Target, a YCII-related domain-containing protein from Hymenobacter: MSLFAYLLQPAGGTLSCPEAAQAEAEILAAHFRHLQRLQVGHLLKLAGVGGQANFGMVLFEAESSAMAEAVMNADPLVSSGCMTAQCVPFQIVLQSMSTQLPNAA

Starting nanobody, numbered sequentially along its chain: QVQLVESGGGLVQPGGSLRLSCAASGSTFGILLTGWYRQAPGEQRESVASMARFGSTYYADSVKGRFTISRDNAKNTVALQMNSLKPEDTAVYYCHALSFTGGREVDYWGQGTQVTVSS

A model of the two together, with the target as the first chain:
């Protein structure tokens, strides 16, 4: 198992989710379920959002870069075309011992 | 837990306008969809308008072109501008949020605000 990250960004510099509210809500719900499956499987290390919720980061374990890319491409935000992502190998250089992380408002 | 508080209801003559507002508080990060439902006496609650997290919207056919949903991210509020009101728009209007909480989709509702369109 190695550590990988994928970064979610709007396609072409703008969000490209479907304009129908229900379709967008379903894709985002499916994205949360995708992250939850990684979490239950003890593969997810961190998932968070930045900016005005238009940038995301998913940090997780996989057996290979090929498997890590498969996980990224299965993310409904990626597979739907709402966002683009890049999957890269990741190494933690420094990590603080923390009892709490700030929550997104 | 998400808490929703509506305001802005009232009595208005046909052709008039009202603006409803809904303030969301609590754990709002998981919100997928926010919107407005309405219920007239003896009727089922129906979806009026909604807005998803990234801005996609829905409007019921009966209100399209007359109602506009908008969001103020700085105030964490969702508003419904209701123009060209008709007696048929008379109902209790409820703010609604669909949130992904604890591994499942959960509906949250406000207390409701009365809108009455009458001569």
């Amino acid at each position: 198992m190695s550590l990988f990250a994928y970064l979610l960004q709007p396609a072409g510099g703008t969000l490209s989710c479907p304009e129908a509210a229900q379709a967008e809500a379903e894709i985002l719900a499916a994205h949360f379920r995708h992250l939850q499956r990684l979490q239950v499987g003890h593969l997810l290390k961190l998932a968070g959002v930045g900016g005005q919720a238009n940038f995301g980061m998913v940090l997780f374990e996989a057996e290979s870069s090929a498997m890590a890319e498969a996980v990224m491409n299965a993310d409904p935000l990626v597979s739907s075309g709402c966002m683009t992502a890049q999957c890269v190998p990741f190494q933690i250089v420094l990590q603080s011992m923390s009892t709490q992380l700030p929550n997104a408002a | 837990q998400v808490q929703l508080v509506e305001s802005g209801g009232g009595l208005v003559q046909p052709g008039g306008s009202l603006r409803l507002s809904c303030a969301a508080s609590g754990s709002t990060f998981g919100i997928l969809l926010t919107g407005w439902y309405r219920q007239a006496p003896g009727e089922q609650r129906e979806s009026v308008a909604s807005m998803a997290r990234f801005g996609s919207t829905y409007y019921a056919d009966s209100v399209k072109g007359r109602f506009t949903i908008s969001r103020d991210n700085a105030k964490n509020t969702v508003a419904l501008q209701m123009n060209s009101l008709k007696p048929e728009d008379t109902a209790v209007y409820y703010c609604h949020a669909l949130s992904f909480t604890g591994g499942r989709e959960v509906d949250y509702w406000g207390q409701g605000t009365q809108v009455t369109v009458s001569s």

All structures and binding effects here are model predictions, not experimental findings.

## Trial 1

In the binder's CDR2, Gly55 grazes target Glu24 and Tyr58 grazes target Ala21. What does p.Gly55Asp + p.Tyr58Arg do?

Prediction: The variant is about as likely to bind as the starting design, which remains the parent, the best design so far. Arg58 forms a salt bridge with target Glu19, while Asp55 brushes target Thr14 and Glu24. Placing an acid near Glu24 may offset the new charge pair.

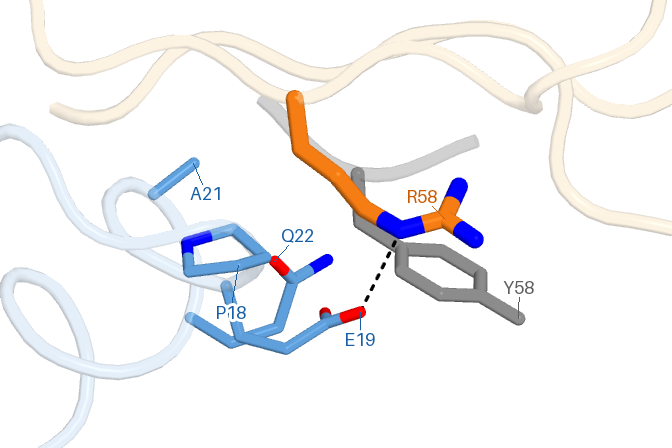
Binder p.Tyr58Arg near target Glu19 and Ala21, with the old side chain gray, the new one orange and target residues blue. In every panel, a dashed line is a polar contact in that particular model; the discussion ignores those that don't recur across predictions.

## Trial 2

Phe29 in CDR1 rests on target Val49. Ser56 in CDR2 contacts target Ala20 and hydrogen-bonds to Glu24 and the Pro18 backbone. How does p.Phe29Ser + p.Ser56Gly fare?

Prediction: A stronger binder is expected, and it becomes the parent. Ser29 only skims target Phe32, and binder Leu33 leaves target Ala21. Gly56 keeps its backbone bond to Glu24, and binder Thr57 gains a backbone-to-backbone hydrogen bond with Ala21. Glycine may let the main chains approach, though neither swap is tested alone.

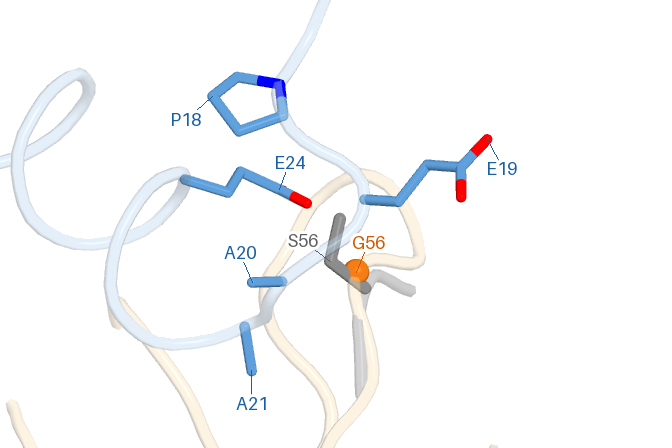
Binder p.Ser56Gly beside target Pro18, Ala21 and Glu24.

## Trial 3

In CDR1, Leu32 lies against target Leu28, Ala29 and Phe32, and Leu33 against target Ala25. What follows from p.Leu32Tyr + p.Leu33Thr?

Prediction: Binding is far less likely, by the model, and no reliable complex emerges. This nonpolar helix face may suit neither a bulky tyrosine nor a shorter, polar threonine.

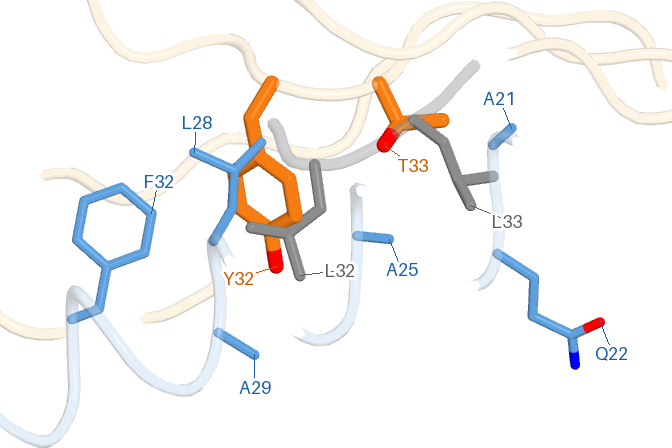
Binder p.Leu32Tyr + p.Leu33Thr facing target Ala25, Leu28, Ala29 and Phe32.

## Trial 4

In CDR3, Phe100 contacts target Phe32 and Arg33, and Glu105 forms a salt bridge with that arginine. What about p.Phe100Leu + p.Glu105His?

Prediction: The variant is expected to be a much weaker binder, with no dependable placement. Histidine removes the negative charge facing Arg33, a plausible cost, although leucine could also contribute.

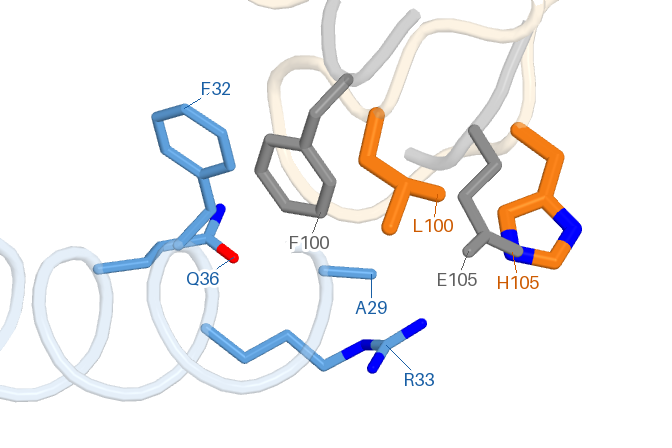
Binder p.Phe100Leu + p.Glu105His, overlaid on the parent's pose near target Phe32 and Arg33.

## Trial 5

Binder Leu32 and Phe100 both meet target Phe32, the former also reaching Leu28 and Ala29, the latter Arg33. What does p.Leu32Ile + p.Phe100Met bring?

Prediction: This design is more likely to bind, by the model, and is carried forward. Both positions keep their partners, with Ile32 adding target Ala25 and Met100 adding target Ala29. Binder Leu33 regains target Ala21, and binder Phe54 reaches target Leu28. The reshaped hydrophobic pair probably fits the helix more closely.

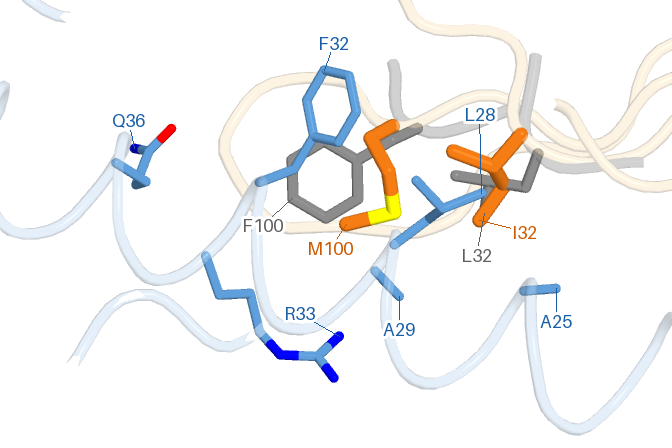
Binder p.Leu32Ile + p.Phe100Met along target Ala25, Leu28, Ala29, Phe32 and Arg33.

## Trial 6

Thr28 in CDR1 has no lasting target contact. Arg53 in CDR2 lies on target Leu28 and bonds through its backbone to target Glu24. Does p.Thr28Leu + p.Arg53Lys matter?

Prediction: The likelihood of binding is essentially unchanged, by the model, so the parent stays. Leu28 of the binder finds no steady partner, and Lys53 repeats arginine's contacts, which apparently need only a backbone and a long side chain.

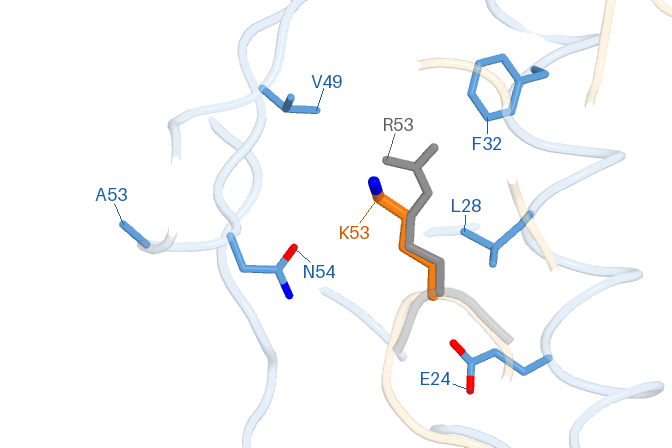
Binder p.Arg53Lys next to target Glu24 and Leu28.

## Trial 7

In CDR1, Ser29 skims target Phe32, while Ile32 covers target Ala25, Leu28, Ala29 and Phe32. What comes of p.Ser29Arg + p.Ile32Val?

Prediction: A weaker binder is expected. Arg29 makes only glancing contacts, with target Phe32, Val49, Asn103 and Ala105. Val32 holds Leu28 and Phe32 but loses the alanines, suggesting that it is too short to cover the patch.

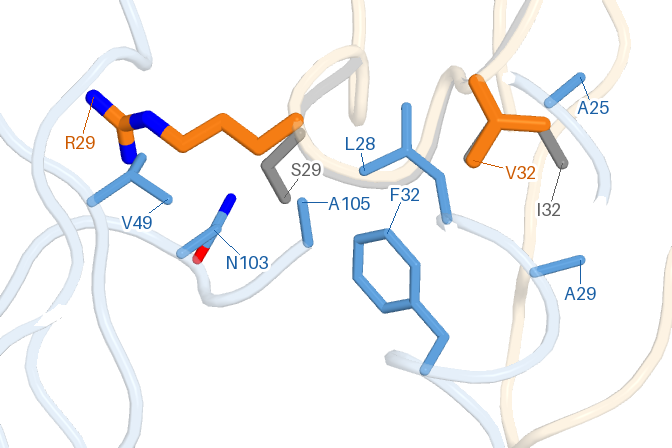
Binder p.Ser29Arg + p.Ile32Val near target Ala25, Leu28, Ala29, Phe32 and Val49.

## Trial 8

Binder Thr28 has no steady partner, and Gly56 bonds through its backbone to target Glu24. How does p.Thr28Arg + p.Gly56Pro compare?

Prediction: By the model, it is much less likely to bind, and its position on the target is uncertain. Proline is the likelier cause, since it restricts the loop and lacks the backbone NH needed to donate to a carboxylate.

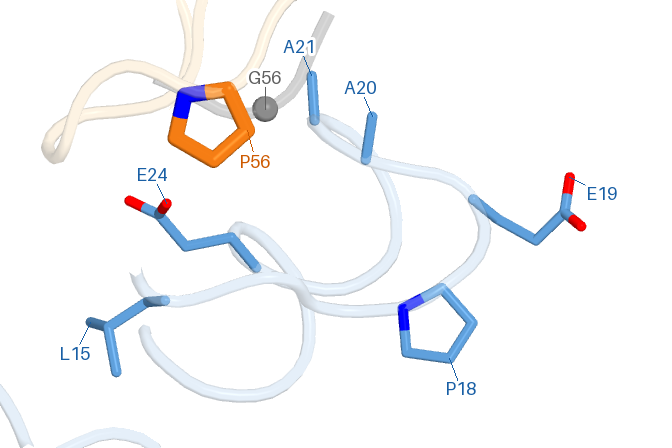
Binder p.Gly56Pro near target Pro18, Ala21 and Glu24.

## Trial 9

Leu33 in CDR1 sits on target Ala21 and Ala25, and Gly102 in CDR3 brushes target Gln36. What happens with p.Leu33Phe + p.Gly102Arg?

Prediction: Expect a far weaker binder. Phe33 and Arg102 meet the same target residues as their predecessors, so the contacts leave the drop unexplained.

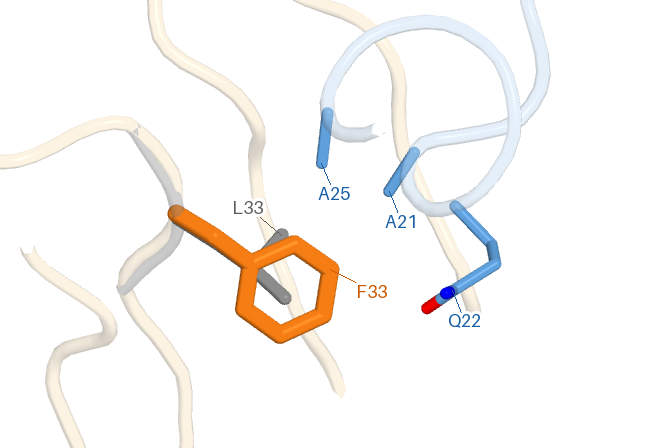
Binder p.Leu33Phe against target Ala21 and Ala25.

## Trial 10

Ala52 in CDR2 nestles against target Ala21 and Glu24, while binder Gly102 lies at the edge of target Gln36. What is the effect of p.Ala52Asn + p.Gly102Arg?

Prediction: The variant is far less likely to bind, by the model, and yields no trustworthy complex. Asparagine may crowd a snug site, but Arg102 also appears in trial 9 and could explain both results.

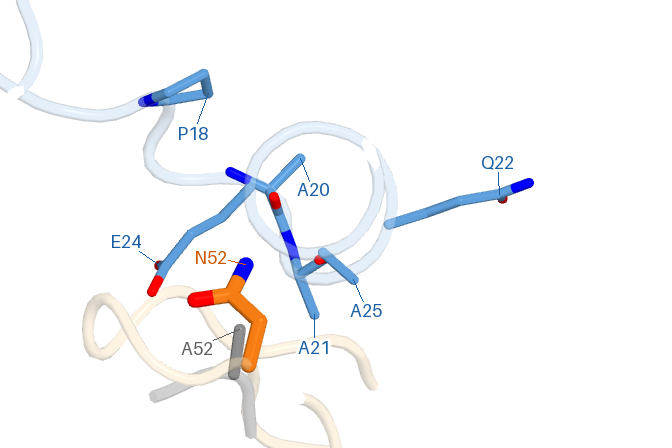
Binder p.Ala52Asn, overlaid on the parent's pose at target Ala21 and Glu24.

## Trial 11

Binder Ser29 lightly touches target Phe32. Phe54 in CDR2 sits among target Cys17, Glu24, Leu28, Leu77 and Met83, its backbone bonded to Glu24. Where does p.Ser29Trp + p.Phe54Leu lead?

Prediction: It is expected to be a stronger binder and takes over as the parent. Trp29 just grazes target Phe32 and Val49. Leu54 gives up Cys17 and Leu77 but keeps the rest, and binder framework residue Asn73 now packs against target Gln52. Leucine may seat more comfortably in this largely hydrophobic pocket, though tryptophan could share the credit.

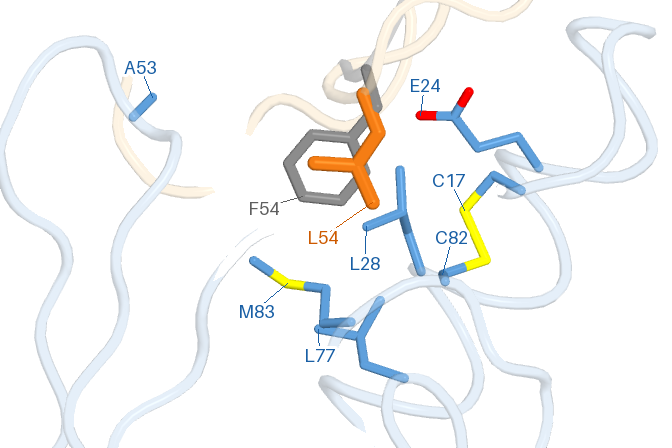
Binder p.Phe54Leu among target Cys17, Glu24, Leu28, Leu77 and Met83.

## Trial 12

Ser27 in CDR1 makes no steady contact, and binder Gly56 has its backbone bond to target Glu24. What does p.Ser27Leu + p.Gly56Arg change?

Prediction: Binding becomes much less likely, by the model. Binder Leu27 stays unengaged, while Arg56 keeps the Glu24 bond, contacts target Glu19 and bonds to the target Pro18 backbone. However, binder Thr57 loses its main-chain bonds to Glu19 and Ala21, and binder Asn73 its packing on target Gln52. The added side chain probably props the backbones apart.

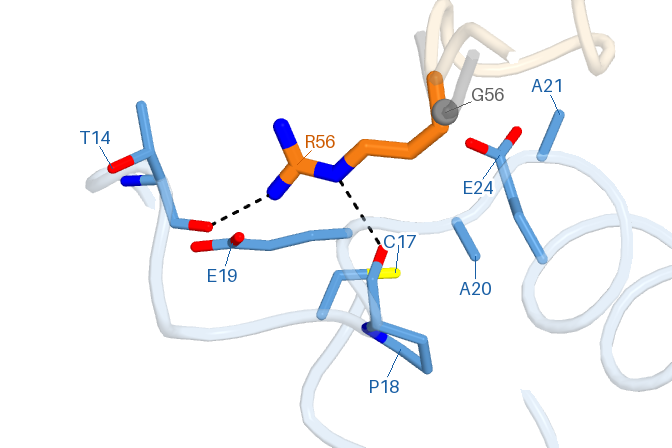
Binder p.Gly56Arg beside target Pro18, Glu19, Ala21 and Glu24.

## Trial 13

Thr57 in CDR2 pairs its backbone with those of target Glu19 and Ala21, and binder Met100 covers target Ala29, Phe32 and Arg33. How about p.Thr57Asn + p.Met100Tyr?

Prediction: A much weaker binder is expected. Both new residues retain those contacts, yet target Arg33 loses its salt bridge with binder Glu105 and its bond to the binder Gly103 backbone. Binder Leu54 also slips off target Leu28. Tyrosine may disturb the arrangement around Arg33, though its effect is not isolated.

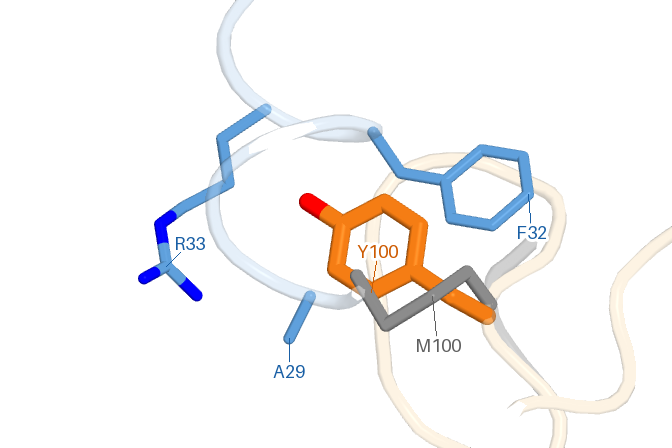
Binder p.Met100Tyr facing target Ala29, Phe32 and Arg33.

## Trial 14

Binder Leu54 contacts target Glu24, Leu28 and Met83, and Met100 rests on target Ala29, Phe32 and Arg33. What results from p.Leu54Val + p.Met100Val?

Prediction: The model finds this design far less likely to bind. The nanobody relocates, putting Val54 on target Met1 and Glu63 and Val100 on target Ala70, Val71 and Ala74. Its Arg53, Thr57 and Asn73 lose hydrogen bonds. Valines may be too short to anchor the original site.

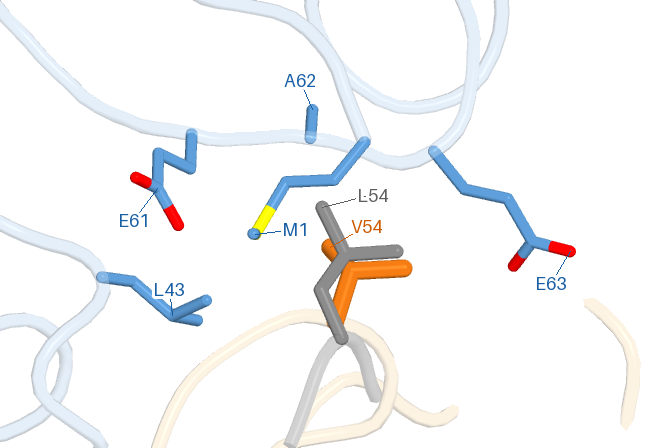
Binder p.Leu54Val, with the parent superimposed, near target Met1 and Glu63.

## Trial 15

Binder Leu54 and Gly56 both offer backbone hydrogen bonds to target Glu24. What does p.Leu54Pro + p.Gly56Lys do?

Prediction: It is expected to be a far weaker binder, with no credible docking arrangement. Proline cannot donate that bond, and lysine may crowd the close approach to the target.

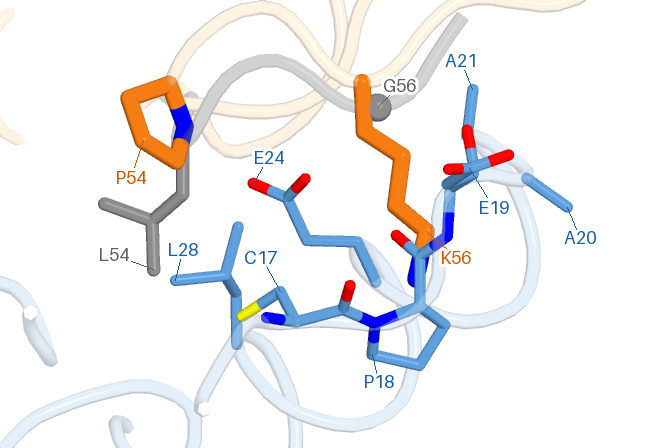
Binder p.Leu54Pro + p.Gly56Lys, overlaid on the parent's pose around target Glu24 and Leu28.

## Trial 16

Binder Ile32 spans target Ala25, Leu28, Ala29 and Phe32, and Gly56 bonds to target Glu24. How does p.Ile32Leu + p.Gly56His perform?

Prediction: Binding is far less likely, by the model. Leu32 matches isoleucine's contacts, and His56 engages target Pro18, Glu19, Ala20 and Glu24. Binder Arg53 and Glu105 also gain packing, but binder Leu54 leaves target Leu28 and Thr57 loses its backbone pairing. As with Arg56, new contacts seem a poor trade for that pairing.

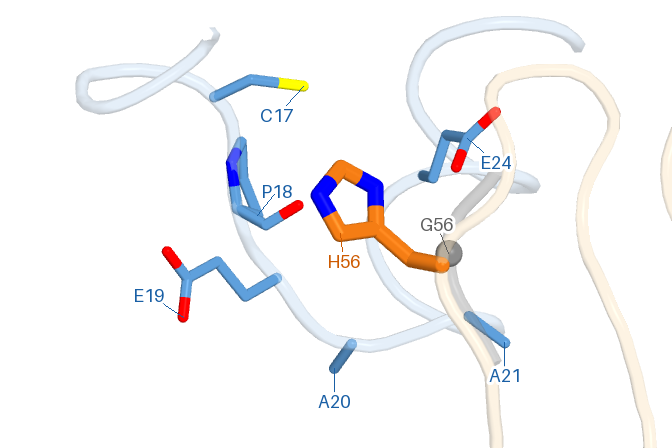
Binder p.Gly56His among target Pro18, Glu19, Ala20 and Glu24.

## Trial 17

In CDR2, Ser50 brushes target Ala21, and Leu54 meets target Glu24, Leu28 and Met83. What follows p.Ser50Tyr + p.Leu54Gln?

Prediction: The expectation is a much weaker binder, which the model cannot place reliably. Glutamine brings a polar amide to a mostly oily pocket, and tyrosine may lack room near Ala21; either could be responsible.

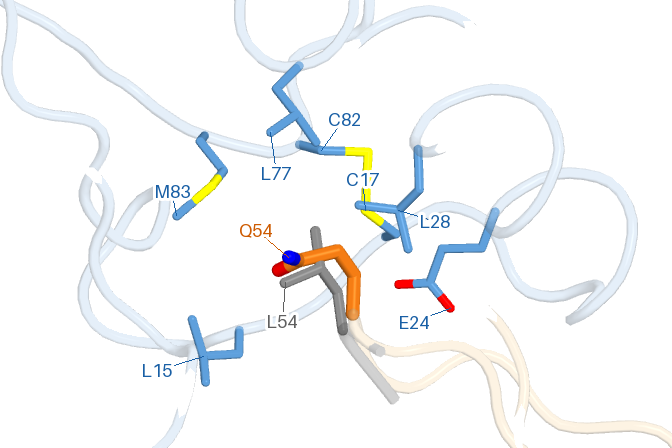
Binder p.Leu54Gln near target Glu24, Leu28 and Met83.

## Trial 18

Binder Arg53 leans on target Leu28 and, like Gly56, bonds through its backbone to target Glu24. What about p.Arg53Tyr + p.Gly56Lys?

Prediction: This variant is much less likely to bind, by the model, and no convincing complex forms. Lys56 fits the pattern of large residues faring badly there, leaving tyrosine's own effect unknown.

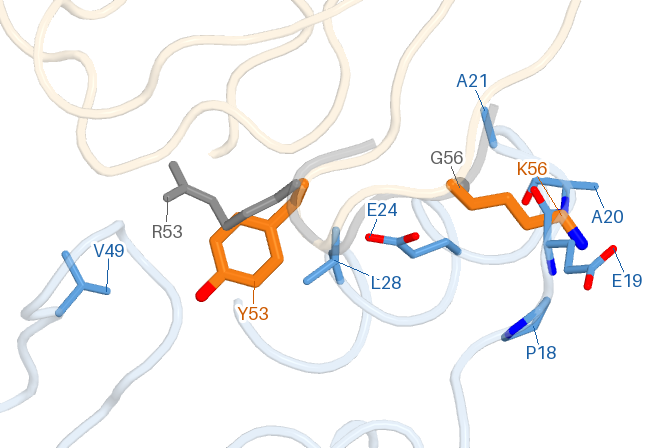
Binder p.Arg53Tyr + p.Gly56Lys, overlaid on the parent's pose near target Glu24 and Leu28.

## Trial 19

Binder Leu54 occupies the pocket by target Leu28 and Met83, and both it and Gly56 bond to target Glu24. What does p.Leu54Trp + p.Gly56His bring?

Prediction: A far weaker binder is expected. Trp54 adds target Cys17, Leu77 and Cys82 and bonds to the target Ala53 backbone, while His56 bonds to target Pro18 and Glu24. Yet binder Thr57 again loses its backbone pairing, and binder Asn73 its bond to target Gln52. His56 may account for much of this, so tryptophan cannot be judged alone.

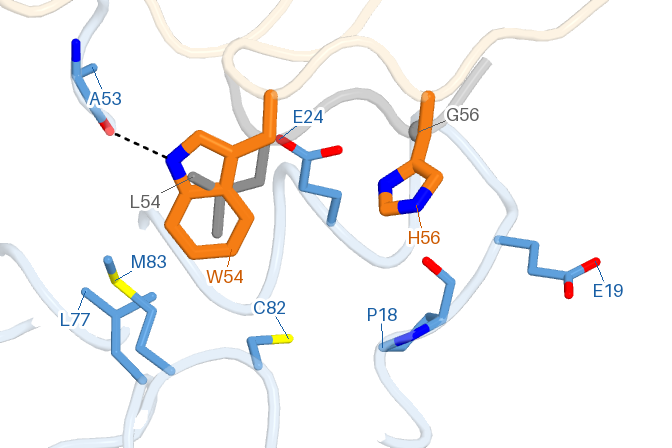
Binder p.Leu54Trp + p.Gly56His near target Pro18, Glu24, Leu77 and Met83.

## What the predictions favor

The best design comes from trial 11 and carries p.Phe29Trp + p.Leu32Ile + p.Phe54Leu + p.Ser56Gly + p.Phe100Met. It has a confidently modelled interface and is expected to be a far stronger binder than the starting nanobody.

Final sequence: QVQLVESGGGLVQPGGSLRLSCAASGSTWGIILTGWYRQAPGEQRESVASMARLGGTYYADSVKGRFTISRDNAKNTVALQMNSLKPEDTAVYYCHALSMTGGREVDYWGQGTQVTVSS

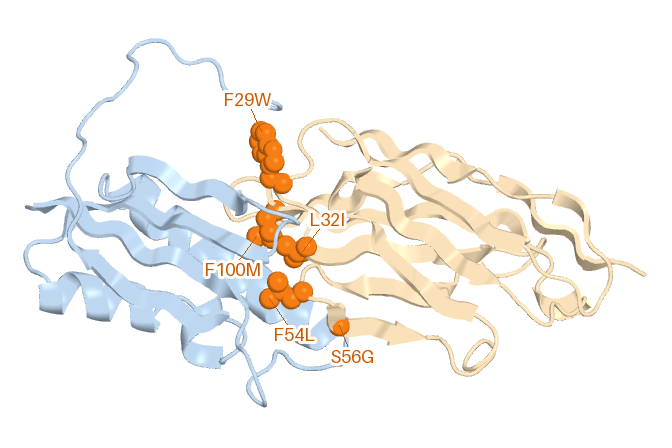
The final complex, with the target pale blue, the binder pale orange and side chains that differ from the start as orange spheres.

The predictions favor medium-sized hydrophobic side chains along the target helix running through Ala21, Ala25, Leu28, Ala29 and Phe32. Binder Ile32, Leu33 and Met100 cover this face, with small Ala52 close against it and Leu54 reaching toward target Met83.

Polar contacts appear to fix the position. The backbone of binder residues 53 to 56 bonds to target Glu24, with arginine or lysine acceptable at 53. Glycine at 56 seems to let binder Thr57 pair with the main chain of target Glu19 and Ala21. Binder Gly103 and acidic Glu105 hold target Arg33, and binder Asn73 bonds to the target Gln52 backbone.

In the binder, the model argues most consistently against large residues at 56. It also disfavors designs with proline at 54 or 56, valine at 32, 54 or 100, arginine at 102, or new aromatic bulk against the helix, although every swap is tested with a partner. Extra side-chain contacts do not appear to repay the loss of backbone pairing.